Researcher: A protein surface that mixes charged and nonpolar side chains poses a chemical problem: a binder must cover the greasy parts without stranding charges away from water. Here that surface belongs to a peptidoglycan-associated protein from Myxococcia.

The target sequence is MSGSIQPRTLIALPLLAALIFSTGCPKKTADLELEAARAAMDEARKKKANDCAQETYQAAEAAIAEAKRLAEAGEIEDAKKKAGEAKALAEQAAAASRPGCDEKKTADDEGPKEKVTDATAANMNMKLGDAVGTIYFDYNDATIREDSKAVLSRVAEVMSKDQGLKVEVEGHCDVRGSTEYNLHLGERRARSVMKYLVAQGVEPKQVEIISYGEERPVDMGMSEEAHQRNRRAELKPQ

The starting minibinder, 77 residues long, is MTAAEQVYRVLVLMVRHGLSPEEGAQELIRLFREANGDDATDELYAALREAAQDIEDIMGRDAGRAFMRSWREELAR

Predicted structure:
């Protein structure tokens, strides 16, 4: 069952090496730093750091998500710094992972019993409420942005481990366009989030959607910053 | 298996298992024909268009267009 990956990169090694040498200055981006952070996260995941060094691994995930957000916002130097922090945290999580941690403590009791543990307070960081957030969209777009995929994947990981967790996805728009158009666009945004979660293993019954169109702004201003804050989907734990 | 379930299954394969848009289109056509026979029907076209919209929303416009191009070429033969 194992042989899964078809590596095509061997043929492209000379081209990839040339790209690496030329990327130092040509782009005002944090791509190199983000790629290094992603590689460190992959190594940490191979060592089961997402189970064995959960807090540090989650901190690395949050840092790389923030680095991506900063890069998208044009804050390139801050993005590079945050990506470096993410890389360091991922390496730290990998180093803290012990052999044998791959025996996870999933819902290993038989039957659909409540997750009744006296360690509930110690596990509050793992609850859905800490994982959910706001997903932002570009103008007139319902496509899941790359910086949102890491957040949604984490939400899906939490939800797929506990089918009692439910969310309502609220789709929202900025004020531009007709009310009817924005109601539809908000529905598309919420549906995109729902379908991404379901494709990641969340049960359809765990997710409901609603669109408020332009009727629930978080920022009443007319600036582009206000519009961006309103172009969103909110995940509300139920 | 309904058309909605077939679309969902293909989305899972593409998002979680790395199927390309072209492979996803072939798989959806296969699943549909297995369930409904080999006749091209309005229902097959509707399922393919729905899947293409979902793929665009989830994976981006290039993936959605590659998916749509692939099934249009397959069904034009």
């Amino acid at each position: 069952m194992s042989g899964s990956i078809q590596p095509r990169t061997l043929i492209a090694l000379p081209l990839l090496a040339a790209l690496i040498f030329s990327t130092g200055c040509p782009k005002k981006t944090a791509d190199l730093e983000l790629e290094a952070a992603r590689a460190a996260m992959d190594e940490a995941r191979k060592k089961k750091a997402n189970d064995c060094a959960q807090e540090t691994y989650q901190a690395a995930e949050a840092a790389i998500a923030e680095a991506k957000r900063l890069a998208e916002a044009g804050e390139i130097e801050d993005a590079k710094k945050k990506a470096g922090e993410a890389k360091a945290l991922a390496e730290q999580a990998a180093a803290a992972s012990r052999p044998g941690c791959d025996e996870k403590k999933t819902a290993d009791d038989e039957g659909p019993k409540e997750k009744v543990t006296d360690a509930t307070a110690a596990n509050m960081n793992m609850k859905l409420g800490d994982a959910v957030g706001t997903i932002y969209f570009d103008y007139n777009d319902a496509t899941i942005r790359e910086d949102s995929k890491a957040v949604l994947s984490r939400v899906a990981e939490v939800m797929s481990k506990d089918q009692g967790l439910k969310v309502e996805v609220e789709g929202h728009c900025d004020v531009r366009g007709s009310t009817e158009y924005n109601l539809h666009l908000g529905e598309r945004r919420a549906r995109s989030v729902m379908k991404y979660l379901v494709a990641q293993g969340v049960e359809p019954k765990q997710v409901e959607i609603i669109s408020y169109g332009e009727e629930r702004p978080v920022d009443m201003g007319m600036s582009e910053e206000a519009h961006q804050r309103n172009r969103r989907a909110e995940l509300k734990p139920q | 298996m309904t058309a909605a379930e077939q679309v969902y299954r293909v989305l899972v394969l593409m998002v979680r298992h790395g199927l390309s848009p072209e492979e996803g289109a072939q798989e959806l056509i296969r699943l549909f024909r297995e369930a409904n026979g080999d006749d091209a029907t309005d229902e097959l076209y509707a399922a393919l268009r729905e899947a293409a919209q979902d793929i665009e929303d989830i994976m981006g416009r290039d993936a959605g267009r590659a998916f749509m191009r692939s099934w249009r070429e397959e069904l034009a033969r």

Modeller: Every structure and binding outcome here comes from computation, not experiment. The starting binder has no reliably predicted position on the target.

Researcher: Where does a variant with tyrosine in place of the binder's Leu11, glutamine for Arg16, aspartate for Glu50 and valine for Ile58 stand against the start?

Modeller: Behind it, in the prediction. These edits in helices 1 and 3 leave the placement uncertain, so contacts cannot say why.

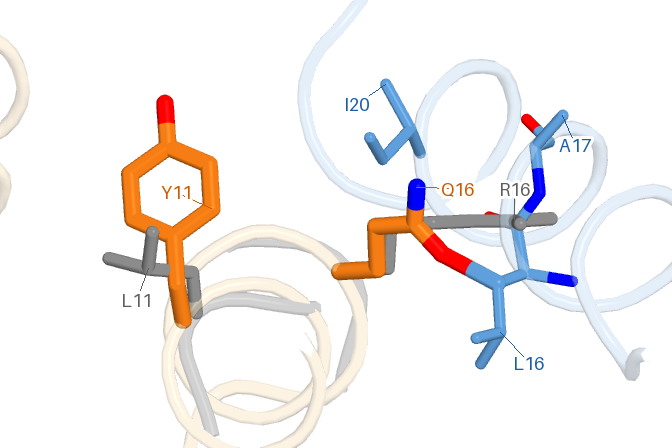
Edits to Gln16 and Tyr11 near target Leu16, Ala17 and Ile20, with the old binder overlaid on the new pose (old side chains gray, new orange, target blue). Throughout, dashed lines are the polar contacts of just the one model drawn; the text goes by what most predictions agree on, which may be fewer bonds.

Researcher: True or false: aspartate in place of both Tyr8 and Val12, alanine for Glu50 and asparagine for Gln53 strengthen predicted binding.

Modeller: False; it weakens. Helix 1 swaps two hydrophobic side chains for acids, but there is no dependable pose to interpret.

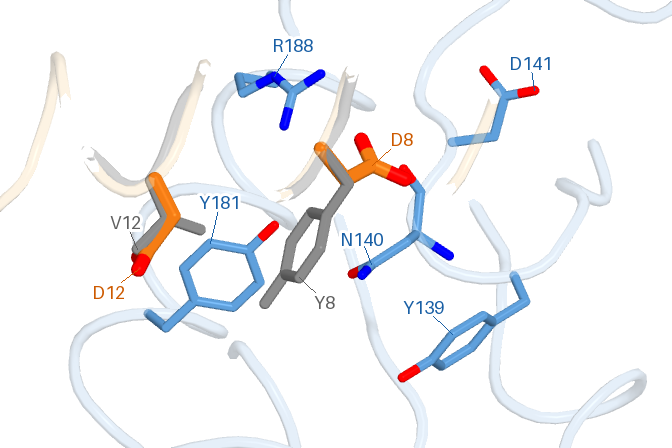
Edits to Asp8 and Asp12, overlaid near target Tyr139, Asp141 and Arg188.

Researcher: With alanine in place of Leu11, glutamate for Arg16, aspartate for Glu56 and valine for Ile58, would binding suffer?

Modeller: Yes, it is expected to. Position 16 reverses its charge, though the docking is too doubtful to blame that edit.

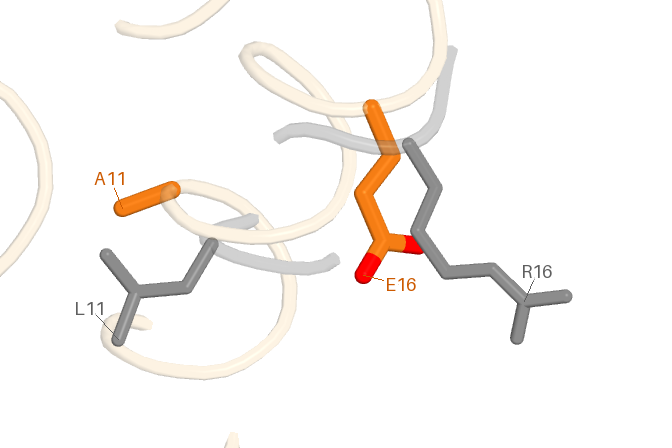
Edits to Glu16 and Ala11, overlaid, with no target residue close enough to draw.

Researcher: Would binding stay the same with glutamine in place of Val15, valine for Gln53, aspartate for Glu56 and alanine for Arg61?

Modeller: No, predicted binding falls. These edits span helices 1, 3 and 4, and again no trustworthy contacts emerge.

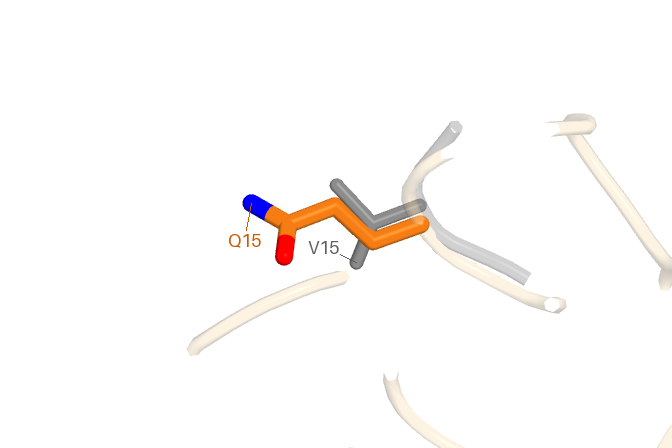
The edit to Gln15, overlaid, with no target residue close enough to draw.

Researcher: Where do histidine in place of Arg16, lysine for the loop's Gly18, alanine for Glu56 and arginine for Glu73 leave us?

Modeller: Behind in predicted binding. The binder grows more positive without finding a definite site. The start remains the best design so far.

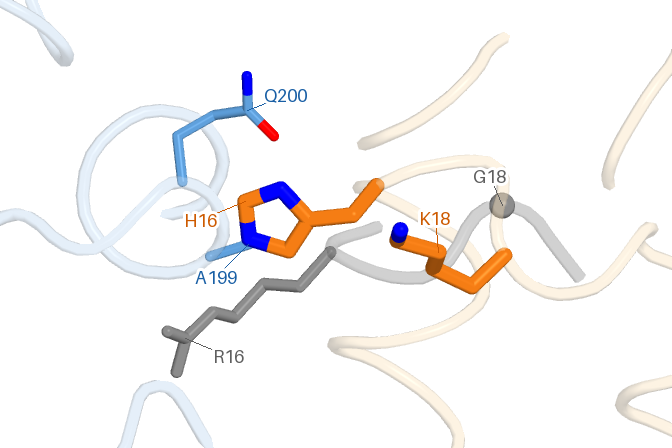
Edits to His16 and Lys18, overlaid near target Ala199 and Gln200.

Researcher: True or false: alanine in place of Val12 with arginine for Glu56 strengthens binding.

Modeller: True, in the prediction, and both edits carry forward. A credible pose appears, with Ala12 in helix 1 grazing the target's Ala199. Arg56 in helix 3 lies near the target's Arg188, a like-charge pairing that hardly explains a gain. The smaller alanine may let its helix approach more closely, but neither edit is tested alone.

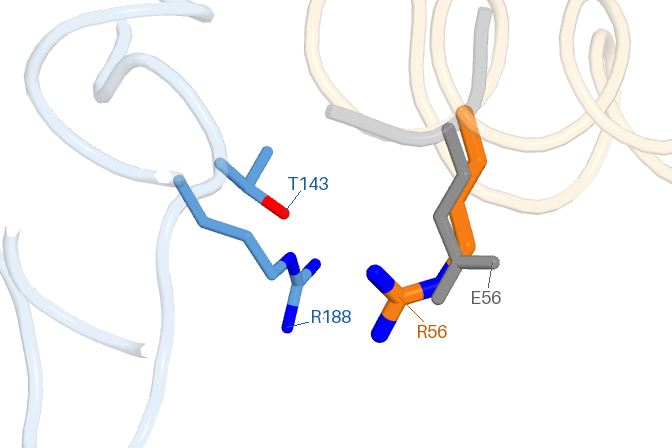
The edit to Arg56 beside target Thr143 and Arg188.

Researcher: Would binding suffer with methionine in place of Tyr8?

Modeller: No, predicted binding improves greatly, and Met8 stays. The tyrosine, in helix 1, rests against the target's Lys195, Val198 and Pro204. Methionine keeps the first two and trades Pro204 for Ala199, while the binder's Leu11 loses contact with Lys195. I infer that a flexible, nonpolar chain fits this helical surface better than a rigid ring.

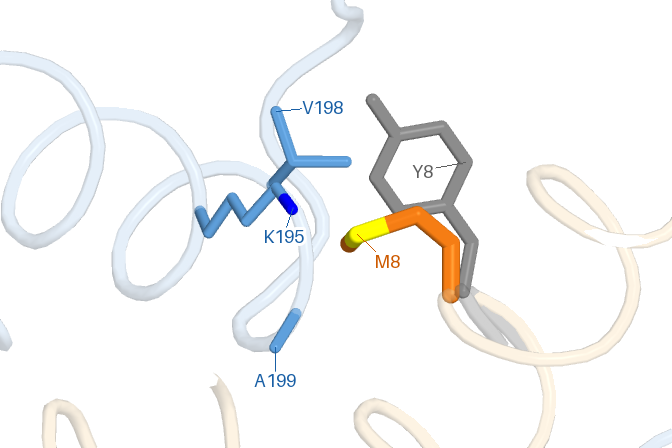
The edit to Met8, overlaid against target Lys195, Val198 and Ala199.

Researcher: Would binding be unchanged with alanine in place of Arg16, Arg56 and Asp57, plus isoleucine for Leu19?

Modeller: No, it is predicted to drop sharply, and the pose becomes unreliable. In the best design so far, Arg16 forms a salt bridge with the target's Glu55 and lies against its Ala199 and Gln200. The loop residue Leu19 covers target Ala59 and Ala62, and Asp57 pairs with target Arg188. Alanine can make neither salt bridge, though the loss cannot be pinned on one edit.

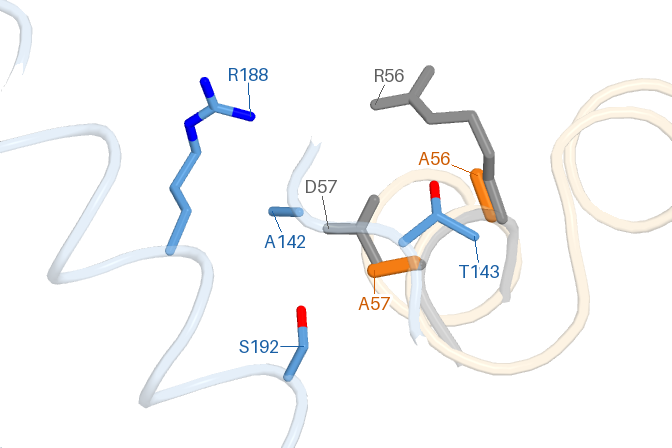
Edits to Ala57 and Ala56 near target Ala142, Thr143, Arg188 and Ser192.

Researcher: Where does asparagine in place of Asp57, alone, stand?

Modeller: About level in the prediction, so Asp57 remains. Both side chains, in helix 3, touch the target's Ala142, and the backbone hydrogen bond to its Ile144 persists. The neutral amide gives up attraction to target Arg188 but also repulsion from target Asp141, and those effects may cancel.

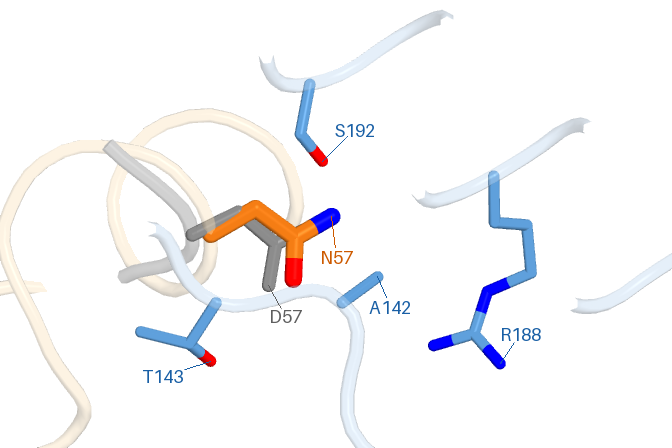
The edit to Asn57 near target Ala142, Thr143, Arg188 and Ser192.

Researcher: True or false: tyrosine in place of Glu22 strengthens binding.

Modeller: False; modelled binding weakens, so Glu22 stays. In helix 2, the glutamate just brushes the target's Glu66 and Arg69, whereas tyrosine finds no lasting contact. The binder's Leu13 also leaves target Gln58 and Ala59, and Arg16 loses its salt bridge to target Glu55. That suggests the edit shifts how the binder sits.

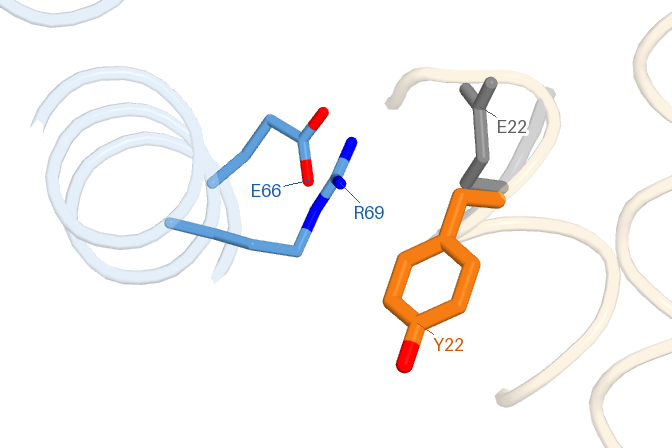
The edit to Tyr22, overlaid near target Glu66 and Arg69.

Researcher: Would binding suffer with tyrosine in place of Met8, glutamate for Arg9, lysine for Leu11 and aspartate for Glu23?

Modeller: Yes, severely in the prediction, with no credible pose left. The variant undoes the favorable methionine, reverses the charge of Arg9, which lies against the target's Gln58, and puts a charge where Leu11 skims target Ala199. It also shortens the helix 2 acid that reaches target Lys82. Any of these could contribute.

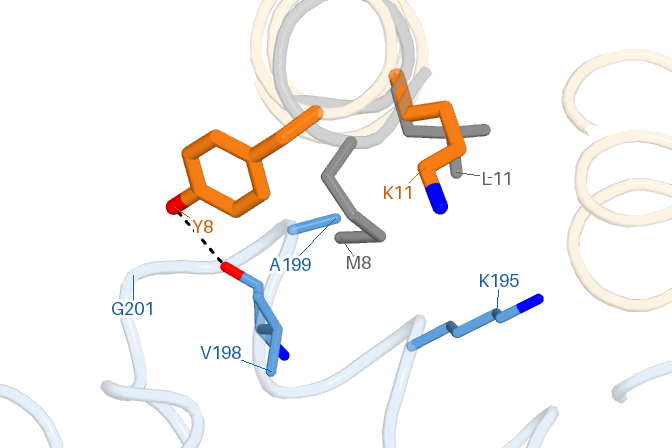
Edits to Tyr8 and Lys11 near target Lys195, Val198, Ala199 and Gly201.

Researcher: Would binding stay the same with histidine in place of Arg9, glutamine for Leu13, phenylalanine for Glu22 and lysine for Gly60?

Modeller: No, a large decrease is predicted, and the placement becomes uncertain. Leu13 in helix 1 nestles against the target's Glu55, Gln58 and Ala59, where a polar amide may fit poorly. But Arg9 also changes, position 22 again takes a ring, and the loop glycine near target Thr143 gains a long side chain, so the cause is unresolved.

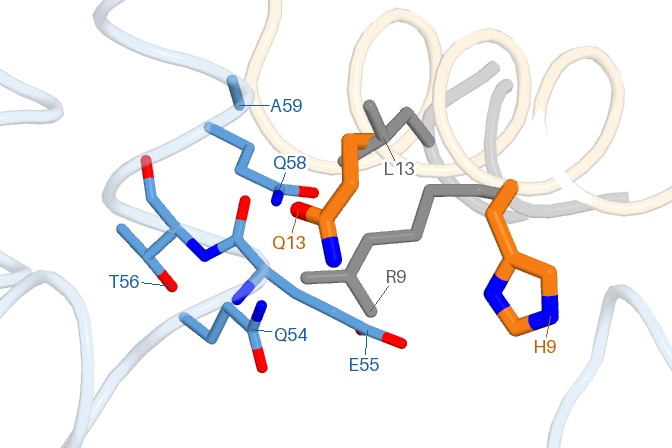
Edits to Gln13 and His9, overlaid on the earlier pose near target Glu55, Gln58 and Ala59.

Researcher: Where does leucine in place of Met59 stand?

Modeller: Roughly level in predicted binding, so it is not kept. Either side chain in helix 3 only grazes the target's Lys149, which probably leaves little to gain or lose.

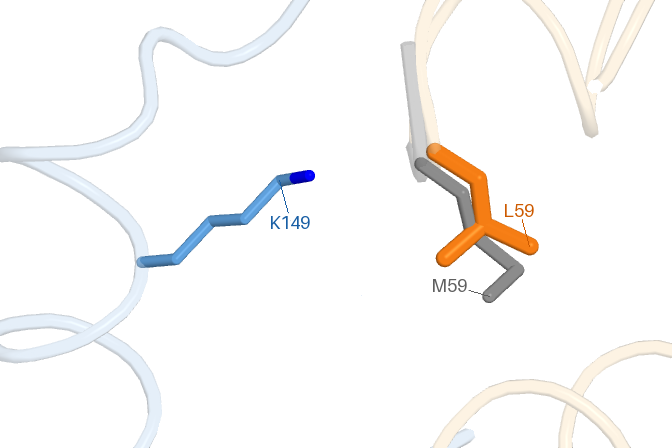
The edit to Leu59 beside target Lys149.

Researcher: True or false: glutamate in place of Ala35, arginine for Tyr45, asparagine for Asp57 and leucine for Ile58 strengthen binding.

Modeller: True, predicted binding improves, and all four carry forward. Positions 35 and 45, in helices 2 and 3, make no persistent target contact before or after. Asn57 keeps the backbone bond to target Ile144, but sheds both charge interactions and the contact with target Ala142. Leu58 lies against target Lys195 and Tyr196 as isoleucine does, without its backbone hydrogen bond to target Lys149. The contacts do not explain the gain.

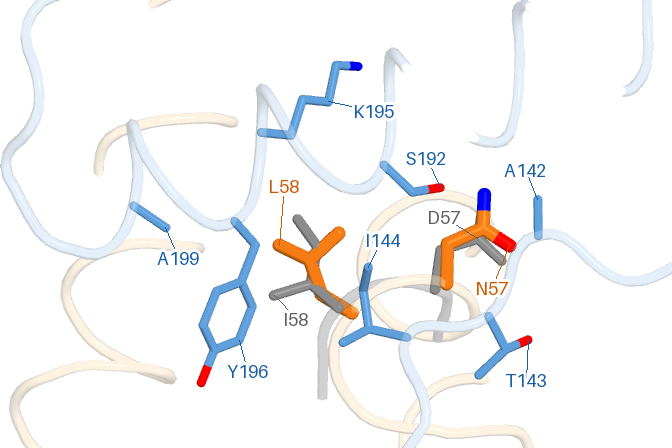
Edits to Leu58 and Asn57 near target Ile144, Lys195 and Tyr196.

Researcher: Would binding suffer with arginine in place of Gln26, valine for Ile55, leucine for Met59 and proline for Arg61?

Modeller: No, it is predicted to improve, and these edits are kept. Where the glutamine in helix 2 has no steady partner, Arg26 forms a salt bridge with the target's Glu66, albeit near its Arg69. Pro61 in helix 4 newly brushes target Thr143, Val55 stays off the interface, and Leu59 still grazes target Lys149. The binder's Arg77 also stops crowding Arg69. The new salt bridge plausibly helps, but no variant isolates it.

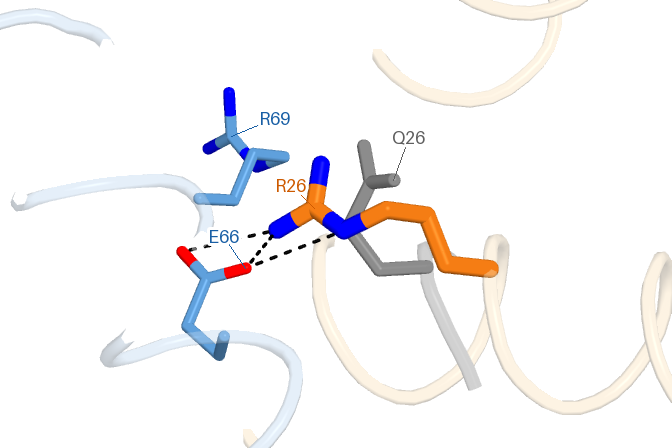
The edit to Arg26 beside target Glu66 and Arg69.

Researcher: Which design is best overall?

Modeller: That last variant, which has a confidently modelled interface and far better predicted binding than the start.

Its sequence is MTAAEQVMRVLALMVRHGLSPEEGARELIRLFREENGDDATDELRAALREAAQDVRNLLGPDAGRAFMRSWREELAR

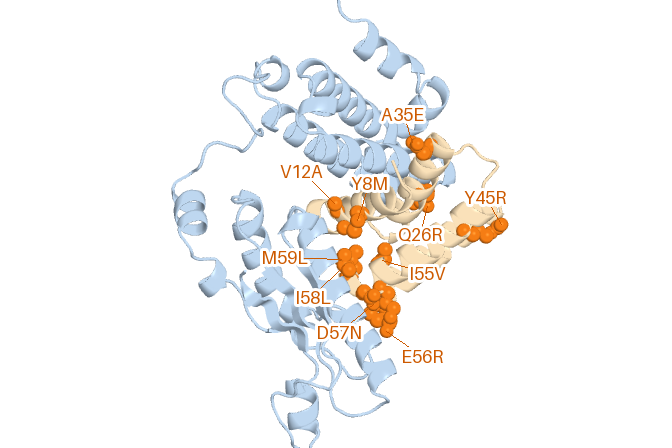
The whole final complex, target pale blue and binder pale orange, with side chains that differ from the start as orange spheres.

Researcher: What does this target want from a binder?

Modeller: The predictions favor nonpolar side chains against the target helix bearing Lys195, Tyr196, Val198 and Ala199. The clearest preference is flexible methionine over tyrosine at binder position 8, and small Ala12, Val15 and Leu58 join it there. The binder's Leu13 and His17 cover the neighboring patch around target Ala59.

Complementary charges surround that packing: binder Arg16 meets target Glu55, Glu23 meets Lys82, Arg26 meets Glu66, Asp54 meets Lys195, and Arg56 meets Asp141, though none of these pairs is tested alone. Binder position 57 bonds through its backbone to target Ile144 and accepts aspartate or asparagine.

The predictions argue against tyrosine at binder positions 8 and 22. More tentatively, since those edits come in groups, they disfavor removing Arg16 or making Leu11 or Leu13 polar.